# Side-chain replacements in a minibinder against a sulfurtransferase

The target is a sulfurtransferase from an Acidiferrobacteraceae bacterium, possibly a single domain of it.

Target sequence: MVENVWFLVDQAEEQIDVLSVEEFENEISAGTAVGLDIRDTRDRIRQGVIANTLHAPRGMLEFLVDPNSGYHDSMFDPSKRYILYCGLGGQSALAAKTMLEMGYKNVGHLGPGLTGWGEAGKPIDTVDK

Starting binder sequence: MPGETEEERRRREKELEREFRRKYSELLKDPDFRELYFSDSGKALKIAEAIYRELKERAERAQ

A model of the two together, with the target as the first chain:
Amino acid sequence: MVENVWFLVDQAEEQIDVLSVEEFENEISAGTAVGLDIRDTRDRIRQGVIANTLHAPRGMLEFLVDPNSGYHDSMFDPSKRYILYCGLGGQSALAAKTMLEMGYKNVGHLGPGLTGWGEAGKPIDTVDK
Amino acid sequence: MPGETEEERRRREKELEREFRRKYSELLKDPDFRELYFSDSGKALKIAEAIYRELKERAERAQ
Repeated sequence: MVENVWFLVDQAEEQIDVLSVEEFENEISAGTAVGLDIRDTRDRIRQGVIANTLHAPRGMLEFLVDPNSGYHDSMFDPSKRYILYCGLGGQSALAAKTMLEMGYKNVGHLGPGLTGWGEAGKPIDTVDK
Repeated sequence: MPGETEEERRRREKELEREFRRKYSELLKDPDFRELYFSDSGKALKIAEAIYRELKERAERAQ
């Protein structure tokens, strides 16, 4: 039996902060959280990005957040608040739960993803990489 | 929203997200849309935004 991925997303969302578009925008602009795009580079180029966010692709995330992995990226500090986003809000929920399980205590995600952000008319920036 | 608590708003938003995810997952079963999703995710995103907007407007009319 293969588990339903949307059930796992629902379970993850019970354990992390789930932000609306307005809440995400407010926290990024105020500097109270680090926004984190977990999509791959191809989607960033094809779809655009939310300004003033950092990038850590989902496939490397666990290694980048671990200070002892050898792959650690200094953007990750367990004392900070991270709000993740992806295209639809599924992958970011699972990724945020992983960070929580690895010891990050203040983690959430943008519930409606880039889809909701774009629907709300918020600016989406182009990038070339 | 007059009389709506923060908890009620979050429940309504969660229901919208679930409905959107269900509809988008159904669309990915269409072979033509599925090919678009994997080959030109920018266009797929614009379609996703349109679906999200329609569902959001429908939910607001039901209030």

Every structure and binding outcome described here comes from computation, not from experiment.

## Round 1: R21H and A48E

R21H in the binder's first helix and A48E in its third are together strongly disfavored by the calculation, so the starting design stays. Binder R21 lies against target W6, forms a salt bridge with target E13 and hydrogen-bonds to the target backbone at G89 and G111. Binder A48 only grazes target T115. The variant cannot be placed reliably on the target, and the effects of the two replacements cannot be separated.

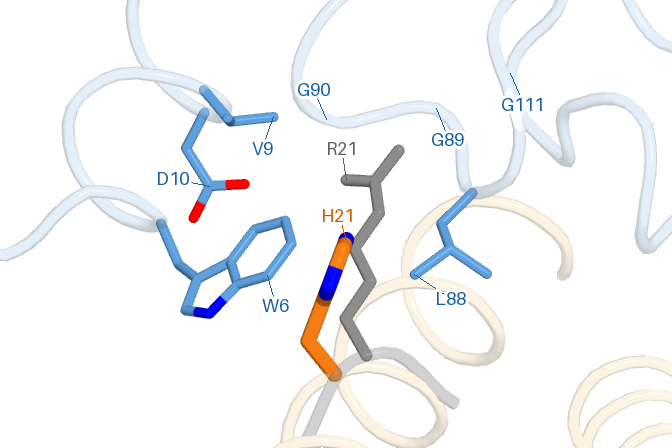
R21H overlaid on the earlier pose, with the old side chain gray, the new one orange and target residues, including W6, G89 and G111, blue. Only one of the repeated predictions is pictured each time, with dashes for its possible hydrogen bonds; the text goes by what most predictions agree on, which may be fewer bonds.

## Round 2: R21P and E49Q

The calculation disfavors R21P combined with the third-helix replacement E49Q, and neither is kept. Proline still touches target W6 but cannot supply arginine's salt bridge or hydrogen bonds, and it tends to distort helices. Binder Q49 keeps target T115 but loses G118. Binder R22 picks up target W6 and D10, which may cushion the loss.

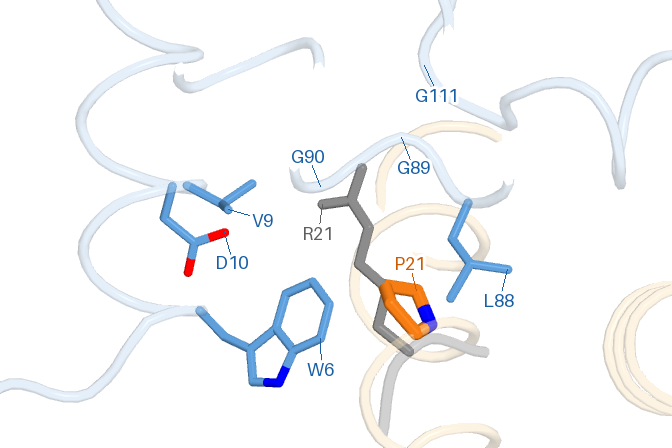
R21P beside target W6, D10, G89 and G111.

## Round 3: R21N

On its own, R21N is strongly disfavored, leaving the starting sequence as the best design so far. No dependable pose emerges, but this round isolates the value of the binder's arginine. Asparagine is short and neutral, so it probably cannot reach the target backbone or offset the charge of target E13.

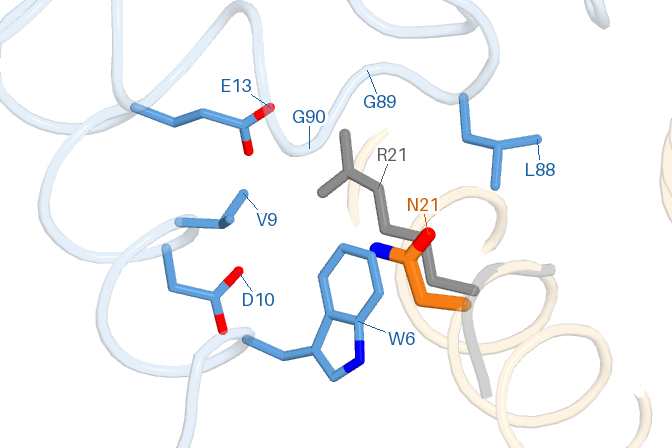
R21N superimposed on the earlier pose, near target W6, E13 and G89.

## Round 4: R10K and E49I

R10K in the first helix and E49I in the third are favored by the calculation, and both are carried forward. Binder K10 preserves the salt bridge to target E23. Binder I49 rests on target T115 and G118, as glutamate did, and adds E119, whose backbone now accepts a hydrogen bond from binder R53. A nonpolar side chain plausibly suits this spot better than an acid beside target E119, although either replacement could contribute.

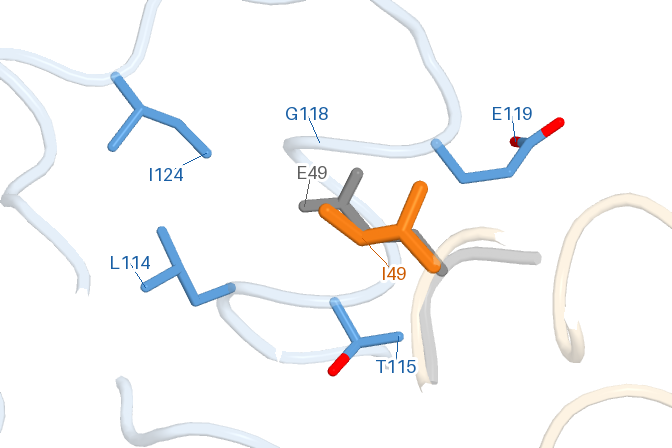
E49I with target T115, G118 and E119.

## Round 5: E17Y and R53K

Making E17Y in the first helix and R53K in the third gives a strongly favored variant, now the best design so far. Binder Y17 keeps glutamate's contacts with target G111 and P112 and extends to V18. Nearby, binder K14 gains contacts with target E14, V18 and the E13 backbone. Binder K53 still touches target E119, without arginine's backbone hydrogen bond. The ring's wider nonpolar surface is a likely source of the gain, though it is not tested alone.

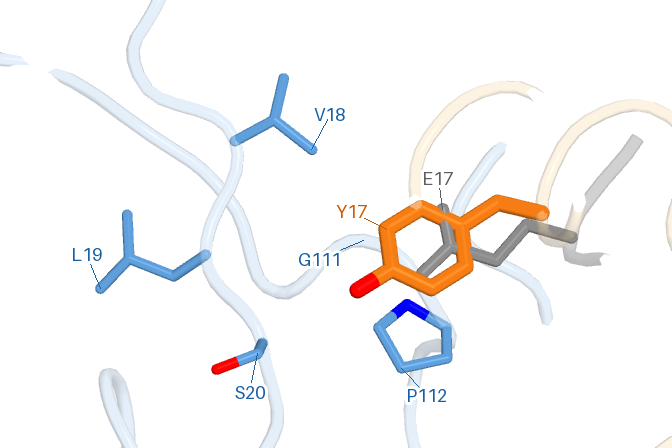
E17Y with target V18, G111 and P112.

## Round 6: R18H and R21T

The first-helix pair R18H and R21T is strongly disfavored and is dropped. Binder R18 forms salt bridges with an acidic cluster, target D10, E13 and E14, which histidine hardly reaches. Threonine at binder position 21 retains only target W6, giving up the salt bridge and the hydrogen bonds to the target's loops. Both replacements remove length and positive charge from a region that appears to need them.

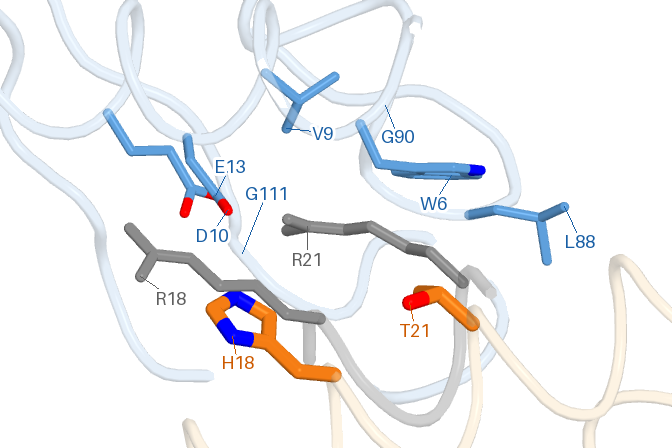
R21T and R18H near target W6, D10, E13 and L88.

## Round 7: E13L

E13L, in the binder's first helix, makes little difference to the calculation and is not adopted. Glutamate and leucine alike only brush target S20, so the added nonpolar surface presumably has little to bury itself against.

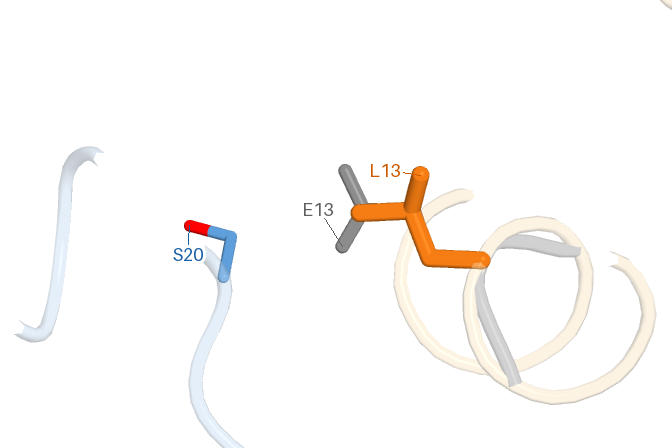
Binder E13L beside target S20.

## Round 8: K10E and Y17H

The calculation strongly disfavors K10E with Y17H, and the best design so far stands. Binder K10 pairs with target E23 and hydrogen-bonds to the V18 backbone. Glutamate does neither and may be repelled. Binder H17 still meets target G111 and P112, but its smaller ring misses V18. Either loss in this stretch of the first helix could account for the result.

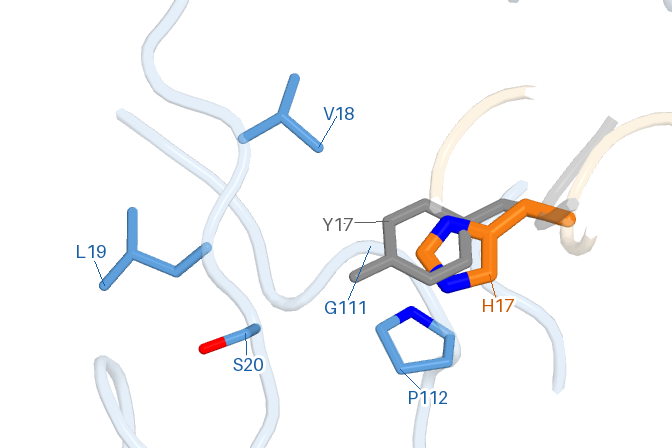
Y17H near target V18, G111 and P112.

## Round 9: R18K

R18K is disfavored by the calculation, so arginine stays. Lysine holds the salt bridge to target D10 but not those to E13 and E14, and binder K14 also loses polar contacts. Since the charge is unchanged, shape probably matters: arginine's broad guanidinium group can serve neighboring acids more readily than lysine's single amino group.

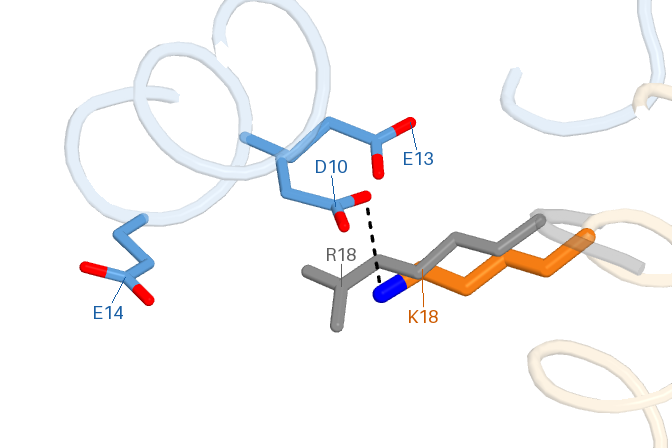
R18K facing target D10, E13 and E14.

## Round 10: E13D and R22K

With E13D and R22K in the binder's first helix, the prediction is essentially unchanged, and neither is retained. Binder D13 remains at the fringe of target S20. Binder K22 gives up arginine's contact with target W6 and its salt bridge to D10. Those interactions look useful in the model but seem to contribute little.

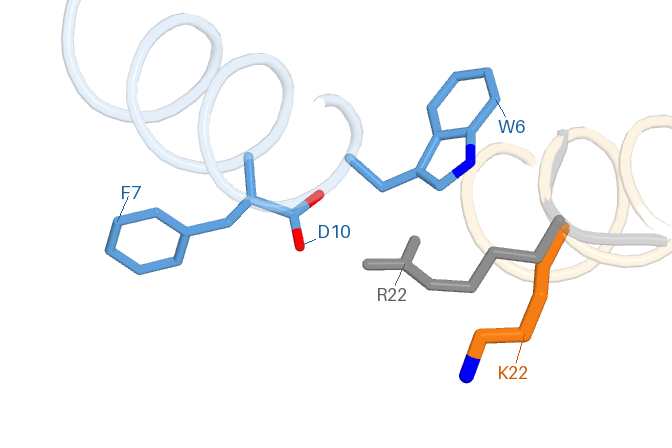
R22K near target W6, F7 and D10.

## Round 11: R9Q and L45Q

R9Q in the first helix and L45Q in the third are disfavored and set aside. Binder Q9 loses the salt bridge to target E23. Binder L45 nestles against target Q47, L114 and T115, whereas glutamine keeps only Q47. A polar amide is probably a poor match for this partly nonpolar patch, though the lost charge pair may share the blame.

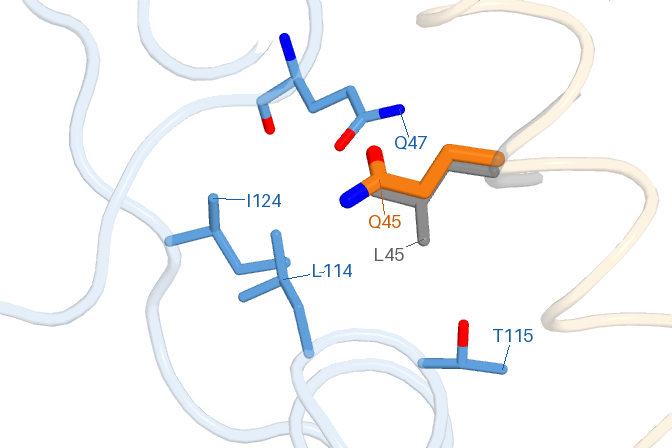
L45Q with target Q47, L114 and T115.

## Round 12: R9E and E35R

Pairing R9E with the second-helix replacement E35R is disfavored by the calculation, and both are discarded. Binder position 35 has no lasting contact with the target in either form. Binder E9 loses the salt bridge to target E23 and brings a like charge to the area. That makes it the likelier cause, although an indirect effect of E35R remains possible.

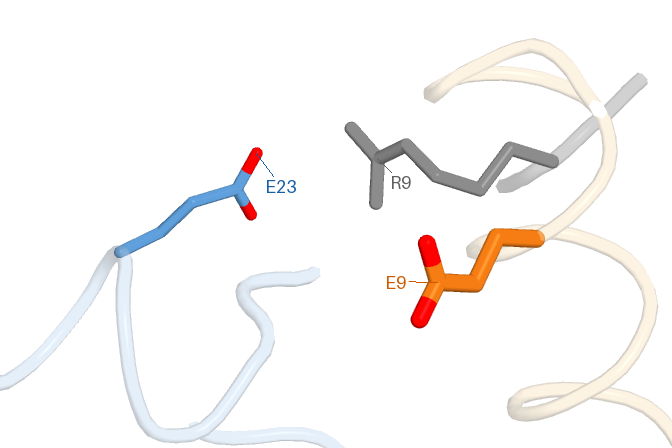
R9E beside target E23.

## Round 13: K14R and K53V

K14R in the first helix and K53V in the third are strongly disfavored, so both lysines remain. Binder R14 stays against target V18 but loses the salt bridge to target E14 and the hydrogen bond to the target's E13 backbone. Binder Y17 also slips off target V18. Binder V53 still touches target E119 but has no charge to complement it. Poorer fit at one site and lost charge at the other may both count.

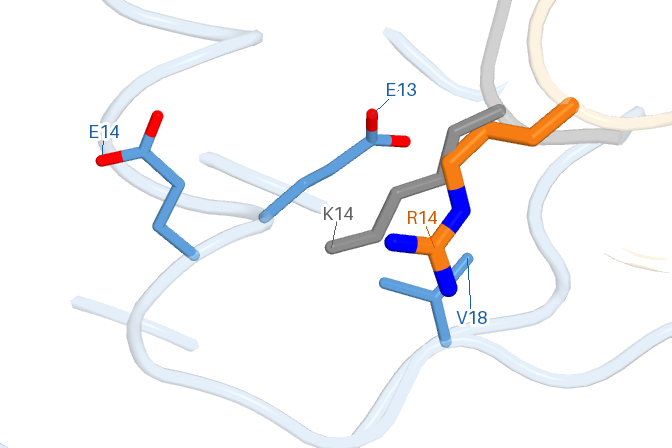
K14R with target E13, E14 and V18.

## Round 14: F20W and R21Y

The calculation strongly disfavors the adjacent first-helix replacements F20W and R21Y, and neither goes forward. Binder F20 ordinarily sits against target L88 and T115, while binder R21 bonds to the target's loops. The variant has no trustworthy pose from which to read new contacts. Losing arginine could be explanation enough, given round 3, so little can be concluded about tryptophan.

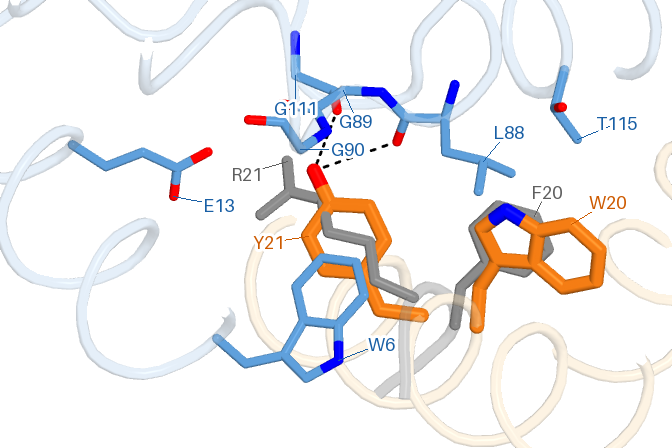
R21Y and F20W overlaid on the earlier pose, with target W6, E13, L88 and T115.

## Round 15: S25A

S25A, in the first helix, is neither favored nor disfavored, and serine is kept. Alanine loses the hydrogen bond to target W6 but still touches that residue. The bond may be worth little, or alanine's preference for helices may offset its loss.

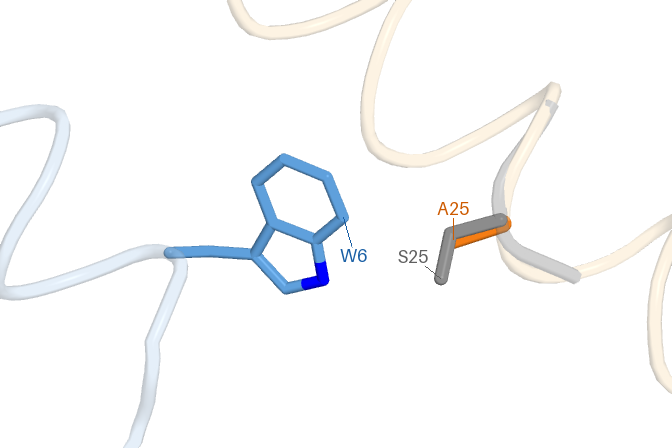
S25A next to target W6.

## Round 16: Y37H

Y37H, in the binder's second helix, is favored by the calculation and joins the best design so far. Neither tyrosine nor histidine makes a persistent contact with the target, so the contacts do not explain the gain.

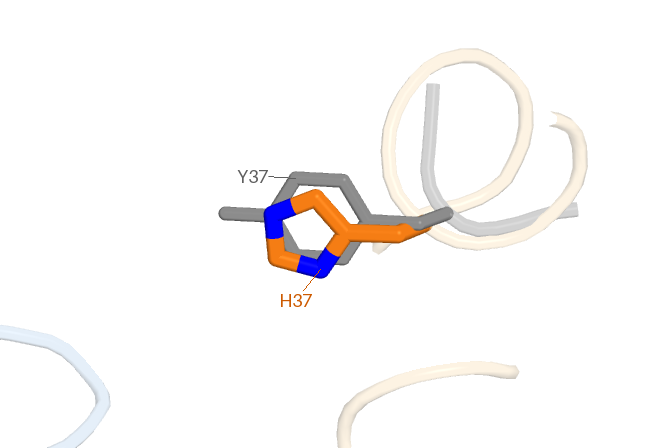
Y37H, with no target residue close enough to be drawn.

## Round 17: K56S

The third-helix replacement K56S is disfavored and is not kept. Binder K56 forms a salt bridge with target E119, which the short, neutral serine scarcely reaches. Losing that pairing is the simplest explanation, although binder K14 also sheds contacts elsewhere.

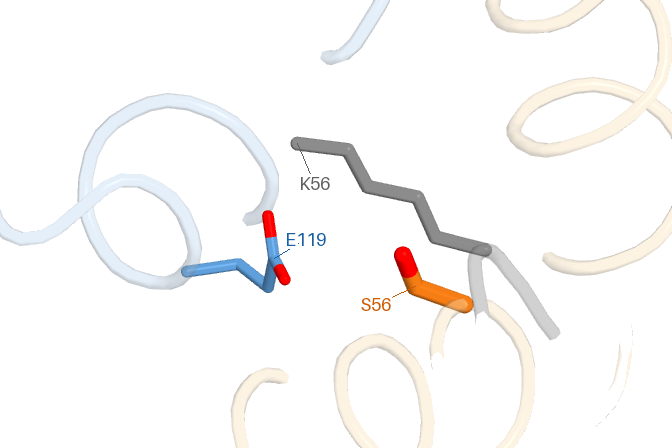
K56S beside target E119.

## Round 18: R11T and R22T

R11T and R22T, both in the first helix, leave the calculation about level, and the best design so far is unchanged. Binder position 11 has no stable target partner before or after. Binder T22 loses target W6 and D10, again suggesting that R22 is dispensable. Binder R18 also loses its salt bridges to target E13 and E14, so their loss alone may not explain round 9.

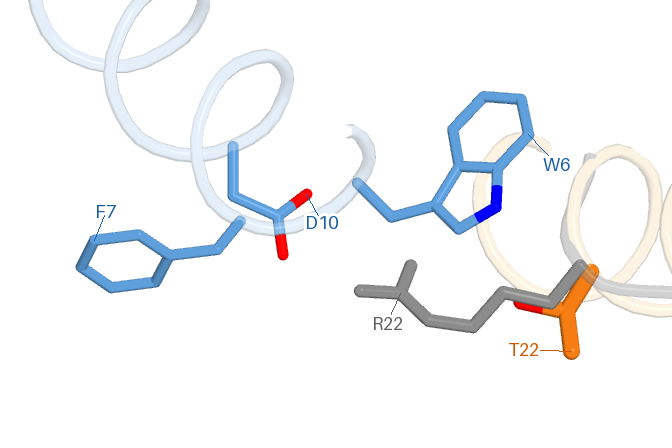
R22T near target W6, F7 and D10.

## Round 19: Y17V and A48T

Y17V in the first helix with A48T in the third is disfavored by the calculation, and neither is adopted. Valine keeps target P112 but falls short of V18 and G111, while binder T48 touches target T115 as alanine did. As with Y17H, a smaller side chain covers less of the target, which plausibly explains the result, though neither replacement is tested alone.

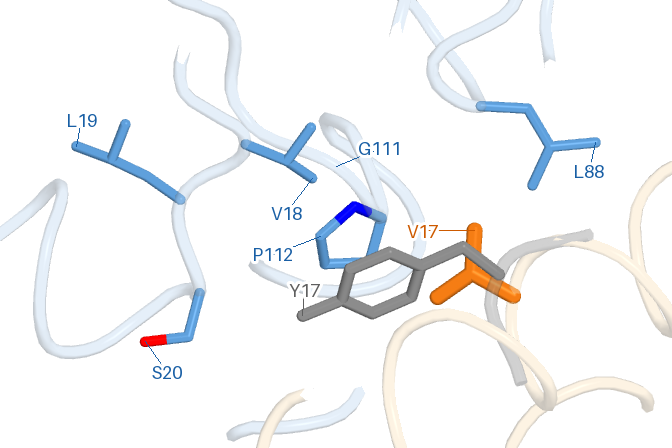
Y17V with target V18, G111 and P112.

## The resulting design

The best design overall comes from round 16 and carries R10K, E17Y, Y37H, E49I and R53K. The calculation strongly favors it over the start and models its interface with confidence.

Final binder sequence: MPGETEEERKRREKELYREFRRKYSELLKDPDFRELHFSDSGKALKIAIAIYKELKERAERAQ

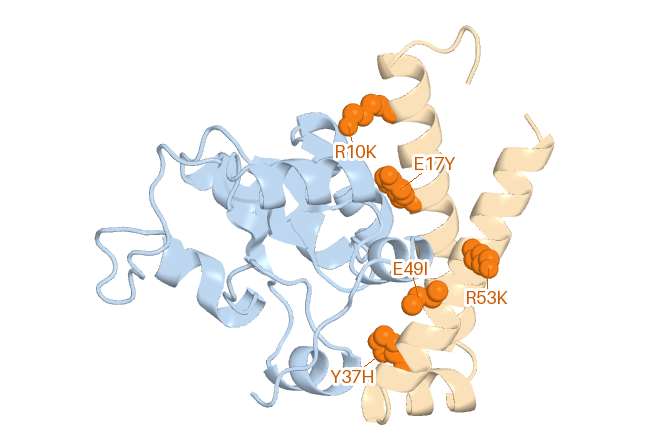
The final complex, with the target pale blue, the binder pale orange and side chains that differ from the start as orange spheres.

## What this target wants from a binder

The predictions favor long, positive side chains facing the target's acids. Binder R21 is the clearest case, pairing with target E13 while hydrogen-bonding to loop backbone, and every variant lacking it is disfavored. Single replacements also support arginine over lysine at binder position 18, near target D10, E13 and E14, and lysine over serine at binder position 56, opposite target E119. Paired replacements suggest keeping binder R9 and K10 near target E23, binder K14 near target E14, and binder K53 near target E119.

Between these charges, the predictions favor nonpolar contact, though the evidence again comes from pairs. Binder Y17 spans target V18, G111 and P112, binder L45 meets target L114 and T115, and binder I49 lies along target T115, G118 and E119. Histidine is favored at binder position 37 for no visible reason, while binder positions 11, 13, 22 and 25 tolerate the replacements tried.

The calculation argues against acids near target E23, a smaller side chain at binder position 17, a polar one at binder position 45 and, above all, giving up binder R21. It also cautions against treating lysine and arginine as interchangeable beside the target's acidic cluster.